# Fitting a minibinder to the ferric uptake regulation protein

Our target is the ferric uptake regulation protein from Clostridium, a member of a family of bacterial regulators that control genes in response to metals. The site we are looking at combines short strands, their neighboring loops and a small helical segment, with aromatic and aliphatic side chains lying among charged ones.

Here is the target sequence: MDIQLYLKNNNIRSTKGRQSIIKILMDSVEPVGAEYIYNKCKKEGKKVDLSTVYRTLDMLEDKDILTKFPLEDGTYNYILKEKWHKHTIKCELCHKEVEIDCPMIQLKEIIKNKTGFTVIDEQVKFQCLCDECNKNNKIK

And here is the starting design, a 66-residue minibinder: KERIIKILIRRIIRKERIIEELRKKIREAERTGASRSIIRWLKRQKRRTERIRDELYRLLFRVLRQ

Co-folded model of the target and the binder:
Amino acid sequence: MDIQLYLKNNNIRSTKGRQSIIKILMDSVEPVGAEYIYNKCKKEGKKVDLSTVYRTLDMLEDKDILTKFPLEDGTYNYILKEKWHKHTIKCELCHKEVEIDCPMIQLKEIIKNKTGFTVIDEQVKFQCLCDECNKNNKIK
Amino acid sequence: KERIIKILIRRIIRKERIIEELRKKIREAERTGASRSIIRWLKRQKRRTERIRDELYRLLFRVLRQ
């Protein structure tokens, strides 16, 4: 996902520190902590101190775009909500499964742009055929 | 020592709270069809926390026996 479009769509004022932190969250495949984010920024030559990491995580949590999880030591790890809500889709014929990013983020953006309404909750289920089954499934 | 018992009990209570929060998040993730990798990550964290809680119980019972 494009970082600049992400910032715009979530009404986040862009700073170099925020961009770096959000990019790390976007690239992460599992929940990560503030220390991990700080160390990753430092490795990439970014001037981001740990307090800026915490303040950015707090801001993102206040905007309801992060999910946080407690660890055994009482600290927290974080993930972007759209990565938390990845969906598994399954072919109805051969049962092949594929994981996709939640498409509702794009749909929420379309709804906001066209109507001004903010989507606050949704439930979606997909029925799918994989390409092989779809090609072989000549409906009678 | 009484202080050690109090410290262990407080740590156990904290671990139980973390375990319950993770259990709730696992149920939510399974209900809403969240990523399998995230569900596995959550279950791993819960098991880690349970293992630590169980060790704290063993230490507490050892202290209580003197």
């Amino acid at each position: 996902m494009d970082i600049q479009l992400y910032l715009k769509n979530n009404n986040i004022r862009s700073t170099k520190g925020r961009q770096s932190i959000i990019k790390i969250l976007m690239d992460s495949v599992e929940p990560v902590g503030a220390e991990y984010i700080y160390n990753k920024c430092k490795k990439e030559g970014k001037k981001v101190d740990l307090s800026t990491v915490y303040r950015t995580l707090d801001m993102l949590e206040d905007k309801d775009i992060l999910t946080k999880f407690p660890l055994e030591d009482g600290t927290y790890n974080y993930i972007l909500k759209e990565k938390w809500h990845k969906h598994t889709i399954k072919c109805e014929l051969c049962h092949k499964e594929v994981e996709i990013d939640c498409p509702m983020i794009q749909l929420k953006e379309i709804i906001k742009n066209k109507t001004g309404f903010t989507v606050i909750d949704e439930q979606v289920k997909f029925q799918c055929l994989c390409d092989e089954c779809n090609k072989n499934n000549k409906i009678k | 020592k009484e202080r050690i018992i109090k410290i262990l009990i407080r740590r156990i209570i904290r671990k139980e709270r973390i375990i319950e929060e993770l259990r709730k998040k696992i149920r939510e993730a399974e209900r809403t069809g969240a990523s399998r990798s995230i569900i596995r990550w959550l279950k791993r964290q819960k098991r880690r926390t349970e293992r630590i809680r169980d060790e704290l119980y063993r230490l507490l019972f050892r202290v209580l026996r003197q």

The binder meets the site with two helices and the loop between them. Its first helix runs along the target's Phe69, Pro70 and Glu72. Its loop lies beside the target's Trp84 and Lys86, and its second helix covers a patch that includes the target's Pro31, Leu71 and Ile79.

All the structures and outcomes we discuss are computed, not measured. Each trial makes a change to the running best and is compared with it.

## Along the two helices

We begin with I38V, in the second helix, and the design ranks lower. The binder's Ile38 rests against the target's Ile79 and Trp84. Valine keeps the branched, hydrophobic character but is a carbon shorter, so it may fill that space less well. The variant has no reliable predicted placement on the target against which to check that idea.

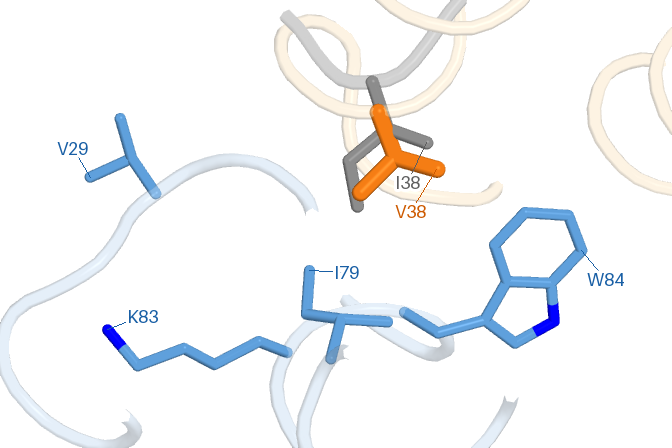
I38V beside the target's Val29, Ile79, Lys83 and Trp84, with the old side chain in gray, the new one in orange and target residues in blue. The close-ups each come from a single predicted structure, whose polar contacts are dashed; the text follows the consensus of the predictions, so the two can differ.

In the first helix, E21D gives a poorer predicted binder. The binder's Glu21 lies against the target's Pro70, and with aspartate the complex becomes uncertain. Since both residues carry the same charge, the difference may lie in aspartate's shorter reach or its weaker tendency to form a helix.

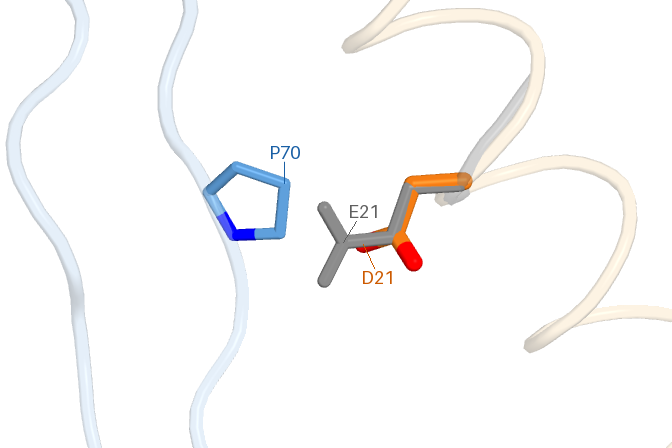
E21D next to the target's Pro70.

With S37L, near the start of the second helix, the ranking is essentially unchanged. The binder's Ser37 only grazes the target's Val29 and Glu99, and leucine finds no consistent partner. The extra hydrophobic surface apparently has nothing to cover, and serine stays.

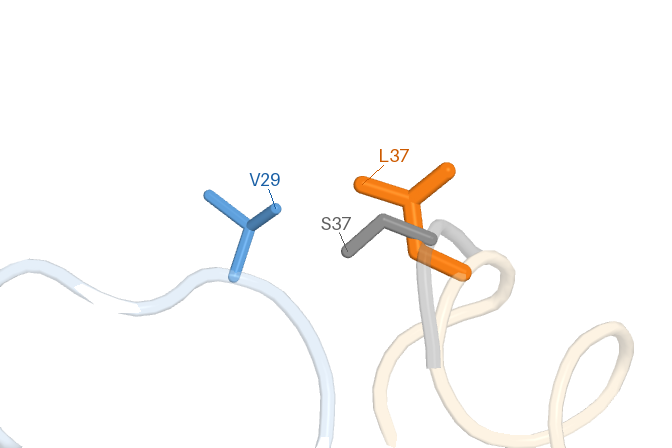
S37L near the target's Val29.

## The connecting loop and the first helix

Moving into the loop, A34K ranks about level with the running best. The binder's Ala34 makes only glancing contact with the target's Trp84 and Lys86. Lysine reaches further, lying against the target's Trp84 and His85 and forming a hydrogen bond to the histidine. Those contacts bring no clear benefit, perhaps because holding a flexible, charged side chain in place has a cost. The change is not kept.

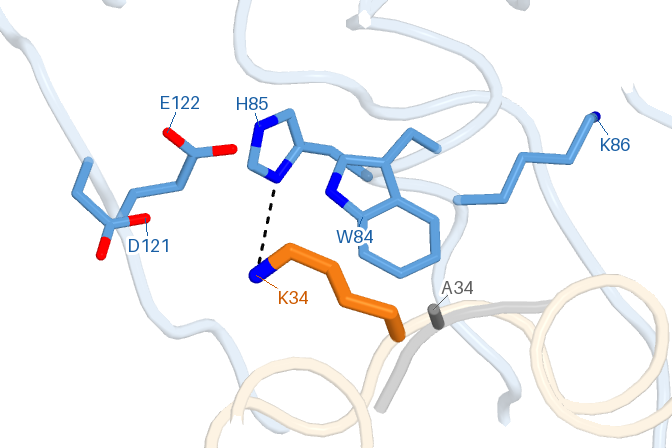
A34K among the target's Trp84, His85, Lys86, Asp121 and Glu122.

At the same position, A34Y makes a far better predicted binder. Where alanine hardly reached the surface, tyrosine settles against the target's Ile79, Trp84 and His85. A broad, rigid ring plausibly suits this largely aromatic patch.

Other contacts adjust too. The binder's Gly33 gains a backbone hydrogen bond with the target's Lys86, and the binder's Lys25 gains one to the backbone of the target's Lys68. A salt bridge from the binder's Arg44 to the target's Glu30 is lost. We carry A34Y forward.

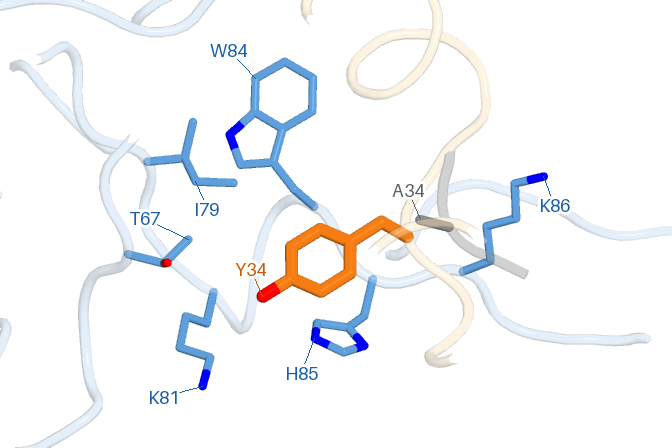
A34Y with the target's Ile79, Trp84, His85 and their neighbors.

On this new running best, K25Y ranks lower. The binder's Lys25, in the first helix, touches the target's Phe69 while bonding to the backbone of the target's Lys68. Tyrosine preserves the Phe69 contact but drops the hydrogen bond, and the binder's loop loses backbone bonds to the target's Trp84 and Lys86. The bulkier ring may disturb how the helix and loop sit together.

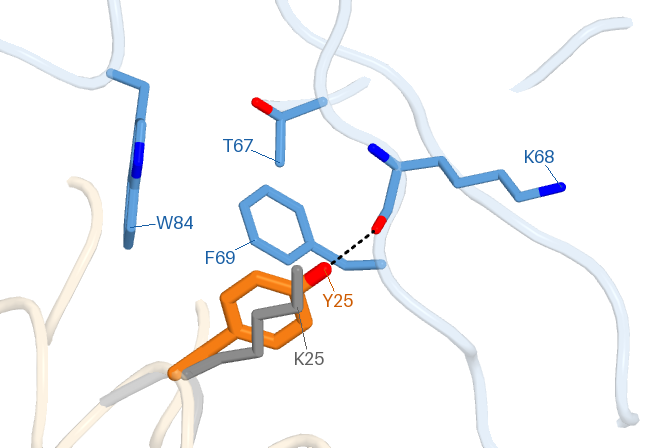
K25Y beside the target's Thr67, Lys68, Phe69 and Trp84.

Next is E21P, a much poorer predicted binder. The glutamate that touched the target's Pro70 is gone, and no dependable arrangement of the complex emerges. Proline lacks the backbone amide hydrogen that a helix uses for bonding, so distortion of the first helix is a likely cause.

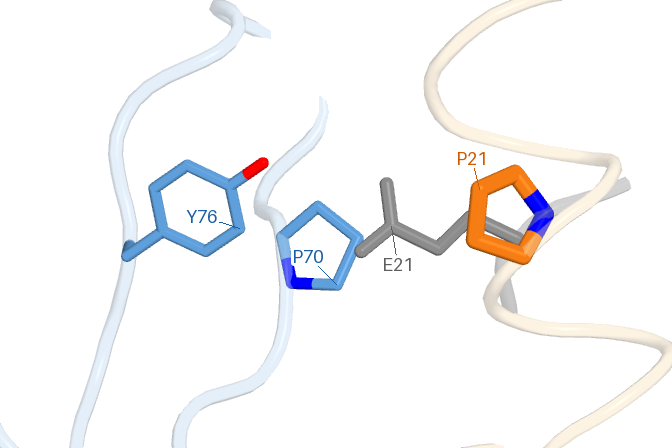
E21P near the target's Pro70 and Tyr76.

Back in the loop, Y34H ranks far lower. Histidine touches the target's Trp84 and forms a hydrogen bond with it, but does not reproduce tyrosine's contacts with the target's Ile79 and His85. The binder's Gly33 and Ser35 also lose backbone bonds to the target. A smaller, more polar ring seems unable to stand in for tyrosine.

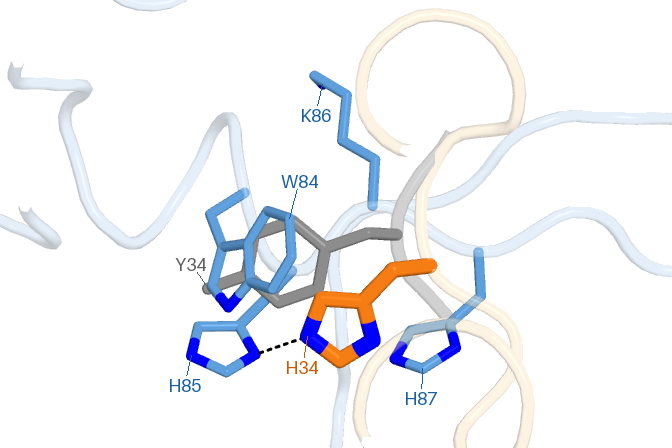
Y34H alongside the target's Trp84, His85, Lys86 and His87.

The E21Y trial also yields a far poorer predicted binder. Locally, tyrosine does more than glutamate: it keeps the contact with the target's Pro70, reaches the target's Phe69 and bonds to the backbone of its Lys68. But the binder shifts, and its Ile18 and Leu22 both come away from Pro70. We can infer that the local gain costs too much along the rest of the helix.

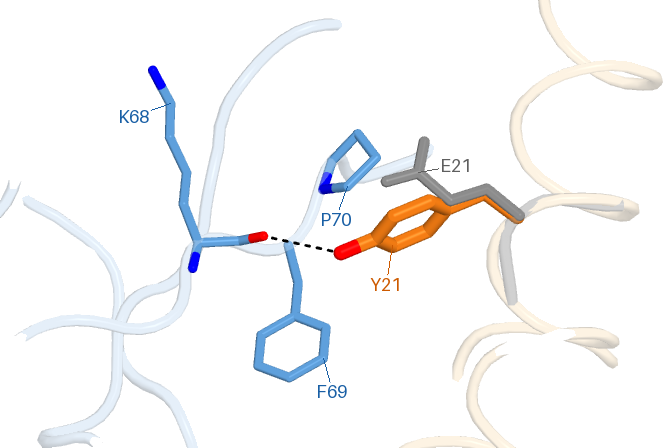
E21Y with the target's Lys68, Phe69 and Pro70.

With Y34D, the design ranks much lower. The ring that covered the target's Ile79, Trp84 and His85 gives way to a short, negatively charged side chain, and the binder can no longer be placed with confidence. Aspartate probably offers too little surface, and it is costly to strip of water.

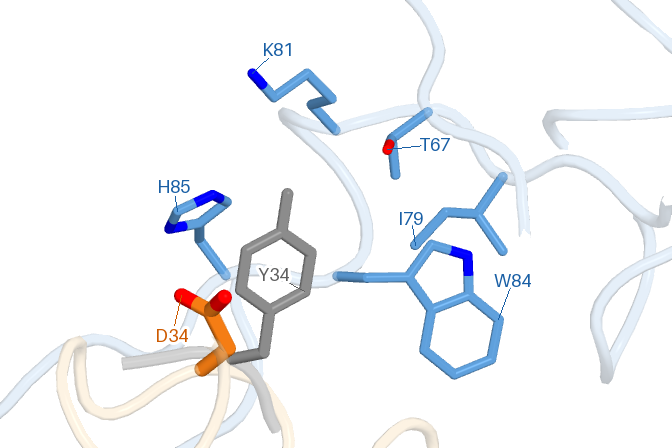
Y34D near the target's Ile79, Trp84 and His85.

## Across the helical face and its loop

We now see I38V with the binder's Tyr34 in place, and it ranks far lower. In this background, the binder's Ile38 contacts the target's Pro31, Phe69 and Ile79. Valine keeps Pro31 and Phe69 but exchanges Ile79 for the target's Trp84. The binder moves, and its Gly33 loses the backbone bond to the target's Lys86. Valine has now fallen short in both backgrounds, which suggests that isoleucine's extra carbon helps seat the helix.

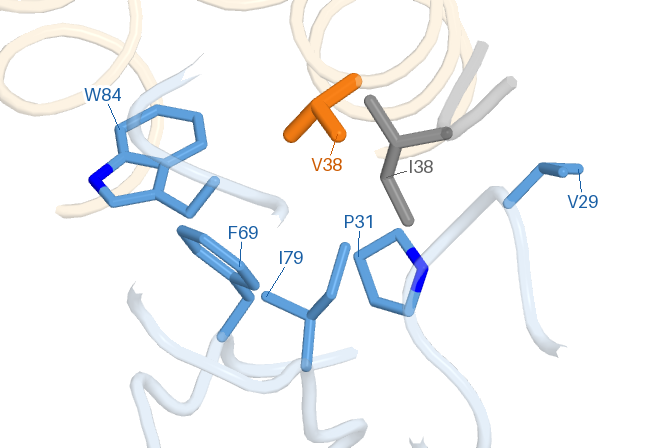
I38V among the target's Val29, Pro31, Phe69, Ile79 and Trp84.

Earlier in the chain, K15G produces a much poorer predicted binder. The binder's Lys15, in the first helix, donates a hydrogen bond to the backbone of the target's Glu72, whereas glycine makes no lasting contact. The binder's Arg14 takes over that bond, but the binder shifts and its Glu21 and Leu22 leave the target's Pro70. Lysine may hold the helix in register, and glycine may also loosen the helix itself.

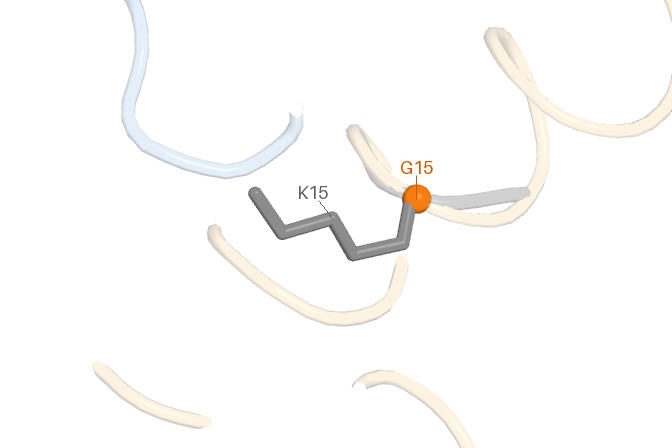
K15G on the binder, with no target residue near enough to be drawn.

Y34L, in the loop, ranks far below the running best. Leucine replaces the ring lying on the target's Ile79, Trp84 and His85, and the prediction gives no trustworthy complex. Hydrophobicity alone appears insufficient. Taken with alanine, lysine, histidine and aspartate, this points to a preference for a large aromatic side chain, although we cannot separate tyrosine's ring from its hydroxyl.

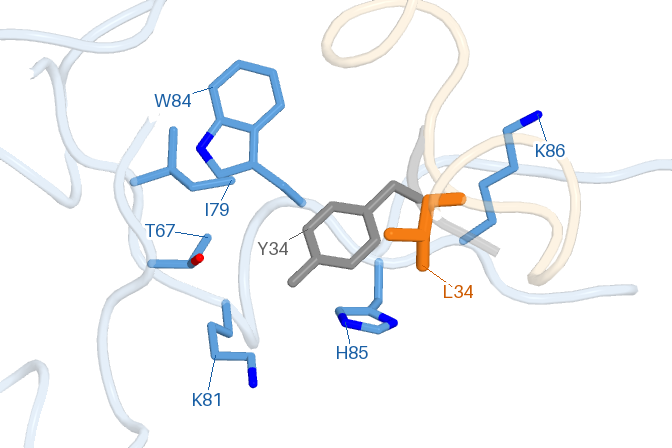
Y34L beside the target's Ile79, Trp84, His85 and Lys86.

One residue along, S35P is a poorer predicted binder. The binder's Ser35 forms a backbone hydrogen bond with the target's Trp84 and leans on its Lys86. Proline touches both residues, but the bond disappears, as we might expect without an amide hydrogen. The binder's Ile38 also loses contact with the target's Phe69 and Ile79. Here the backbone itself seems to be part of the binding surface.

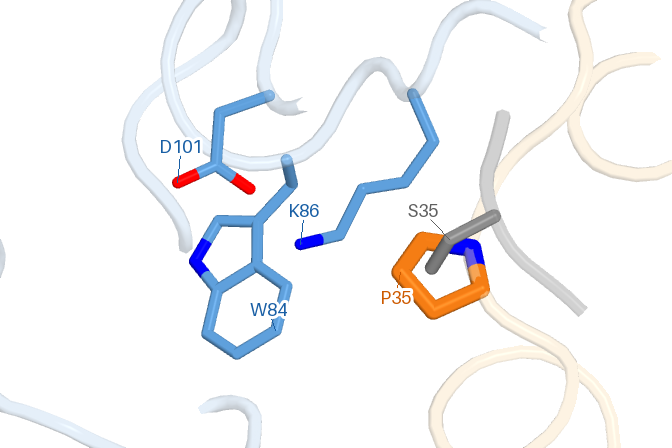
S35P with the target's Trp84, Lys86 and Asp101.

In the second helix, L42W ranks much lower. The binder's Leu42 sits against the target's Phe69, while the tryptophan variant has no convincing placement. The large indole may simply not fit where the binder's Ile38 and Trp41 already crowd around the same phenylalanine.

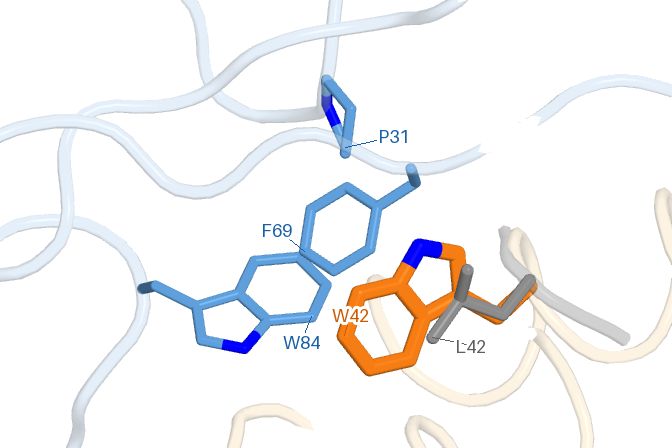
L42W near the target's Pro31, Phe69 and Trp84.

A turn further on, Q45Y gives a far poorer predicted binder. The binder's Gln45 lies against the target's Leu71. A rigid ring may be harder to accommodate there than flexible glutamine, but the variant's position is too uncertain for contacts to explain the result.

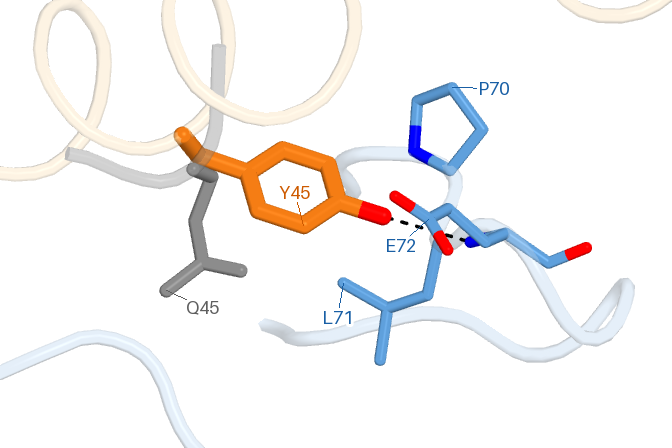
Q45Y alongside the target's Pro70, Leu71 and Glu72.

## Where the first helix meets the loop

T32H, at the tip of the first helix, ranks higher. The binder's Thr32 only brushes the target's His85. Histidine forms hydrogen bonds to the target's Asp121 and the backbone of its Glu122, while the binder's backbone at this position bonds to the target's His87. A ring that can both donate and accept hydrogen bonds plausibly suits this polar, acidic edge.

The binder shifts as well, bringing its Lys25 and Ala29 onto the target's Trp84. Its Tyr34 leaves the target's Ile79, and the hydrogen bonds from its Lys25 and Gly33 are lost, so those contacts appear dispensable when others replace them. T32H joins A34Y in the running best.

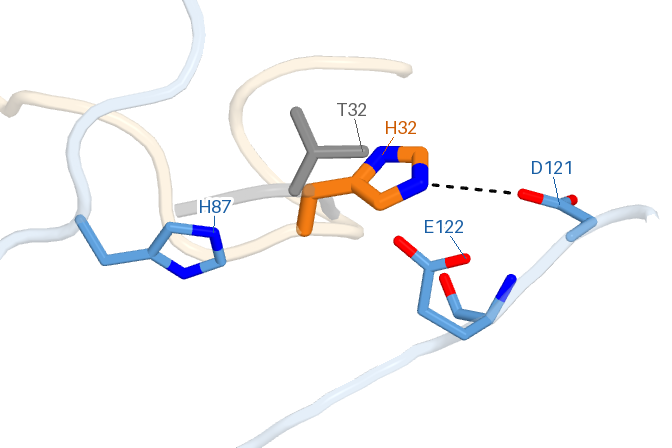
T32H with the target's His87, Asp121 and Glu122.

A turn back along that helix, A29G makes a better predicted binder. The binder's Ala29 presses against the target's Trp84, which glycine scarcely reaches. Meanwhile, the binder's Ser35 recovers its backbone bond with Trp84, and its Ile38 gains contact with the target's Pro31 and Phe69. The binder's Lys25 leaves Trp84, and its Arg44 loses a salt bridge to the target's Glu30. Removing a methyl group may let the loop and second helix settle more closely. This change is kept.

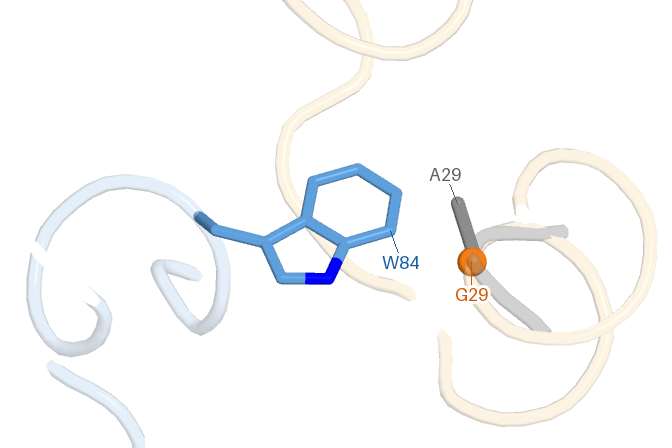
A29G beside the target's Trp84.

## The whole interface

The best design overall carries A29G+T32H+A34Y. It ranks far higher than the starting design, and its interface is predicted with confidence.

Its sequence is: KERIIKILIRRIIRKERIIEELRKKIREGERHGYSRSIIRWLKRQKRRTERIRDELYRLLFRVLRQ

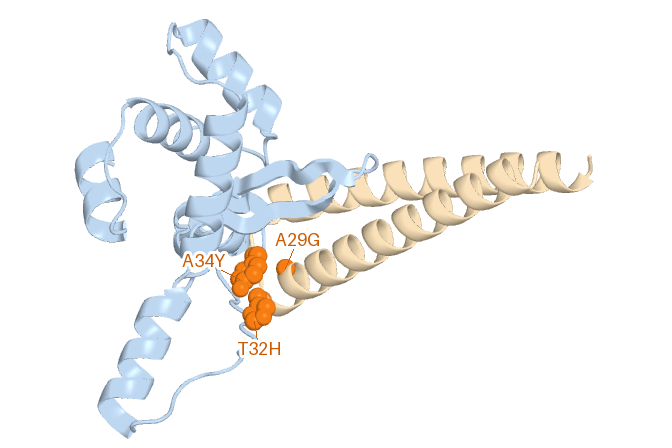
The final complex, with the target in pale blue, the binder in pale orange and the changes A29G+T32H+A34Y as orange spheres.

So what does this target want from a binder? Around the binder's loop, the predictions favor tyrosine at position 34, the source of the largest gain, which ends up against the target's Trp84, His85 and His87. They favor histidine at binder position 32, bonding to the target's Asp121 and Glu122, and, in that setting, glycine at position 29. Serine at binder position 35 leaves the backbone free to pair with the target's Trp84 and Lys86. Nearby, the binder's Arg31 and Arg36 form modelled salt bridges with the target's Asp121 and Glu97, respectively, though no trial tests them.

On the second helix, the predictions favor closely fitted side chains: the binder's Ile38 and Leu42 over the target's Phe69 and Trp84, and its Gln45 against the target's Leu71. The binder's Trp41 spreads across the same face but is also untested. On the first helix, they favor keeping the binder's Lys15, Glu21 and Lys25, long and flexible residues that meet the target's Glu72, Pro70 and Phe69, respectively.

Within the binder, the predictions disfavor proline at 21 or 35, shorter side chains at 15, 21 or 38, and bulky rings at 21, 25, 42 or 45. Extra contacts at a single position are not enough to raise a design's rank. The changes they favor appear to suit their own patch of the target while letting both helices and the loop stay seated together.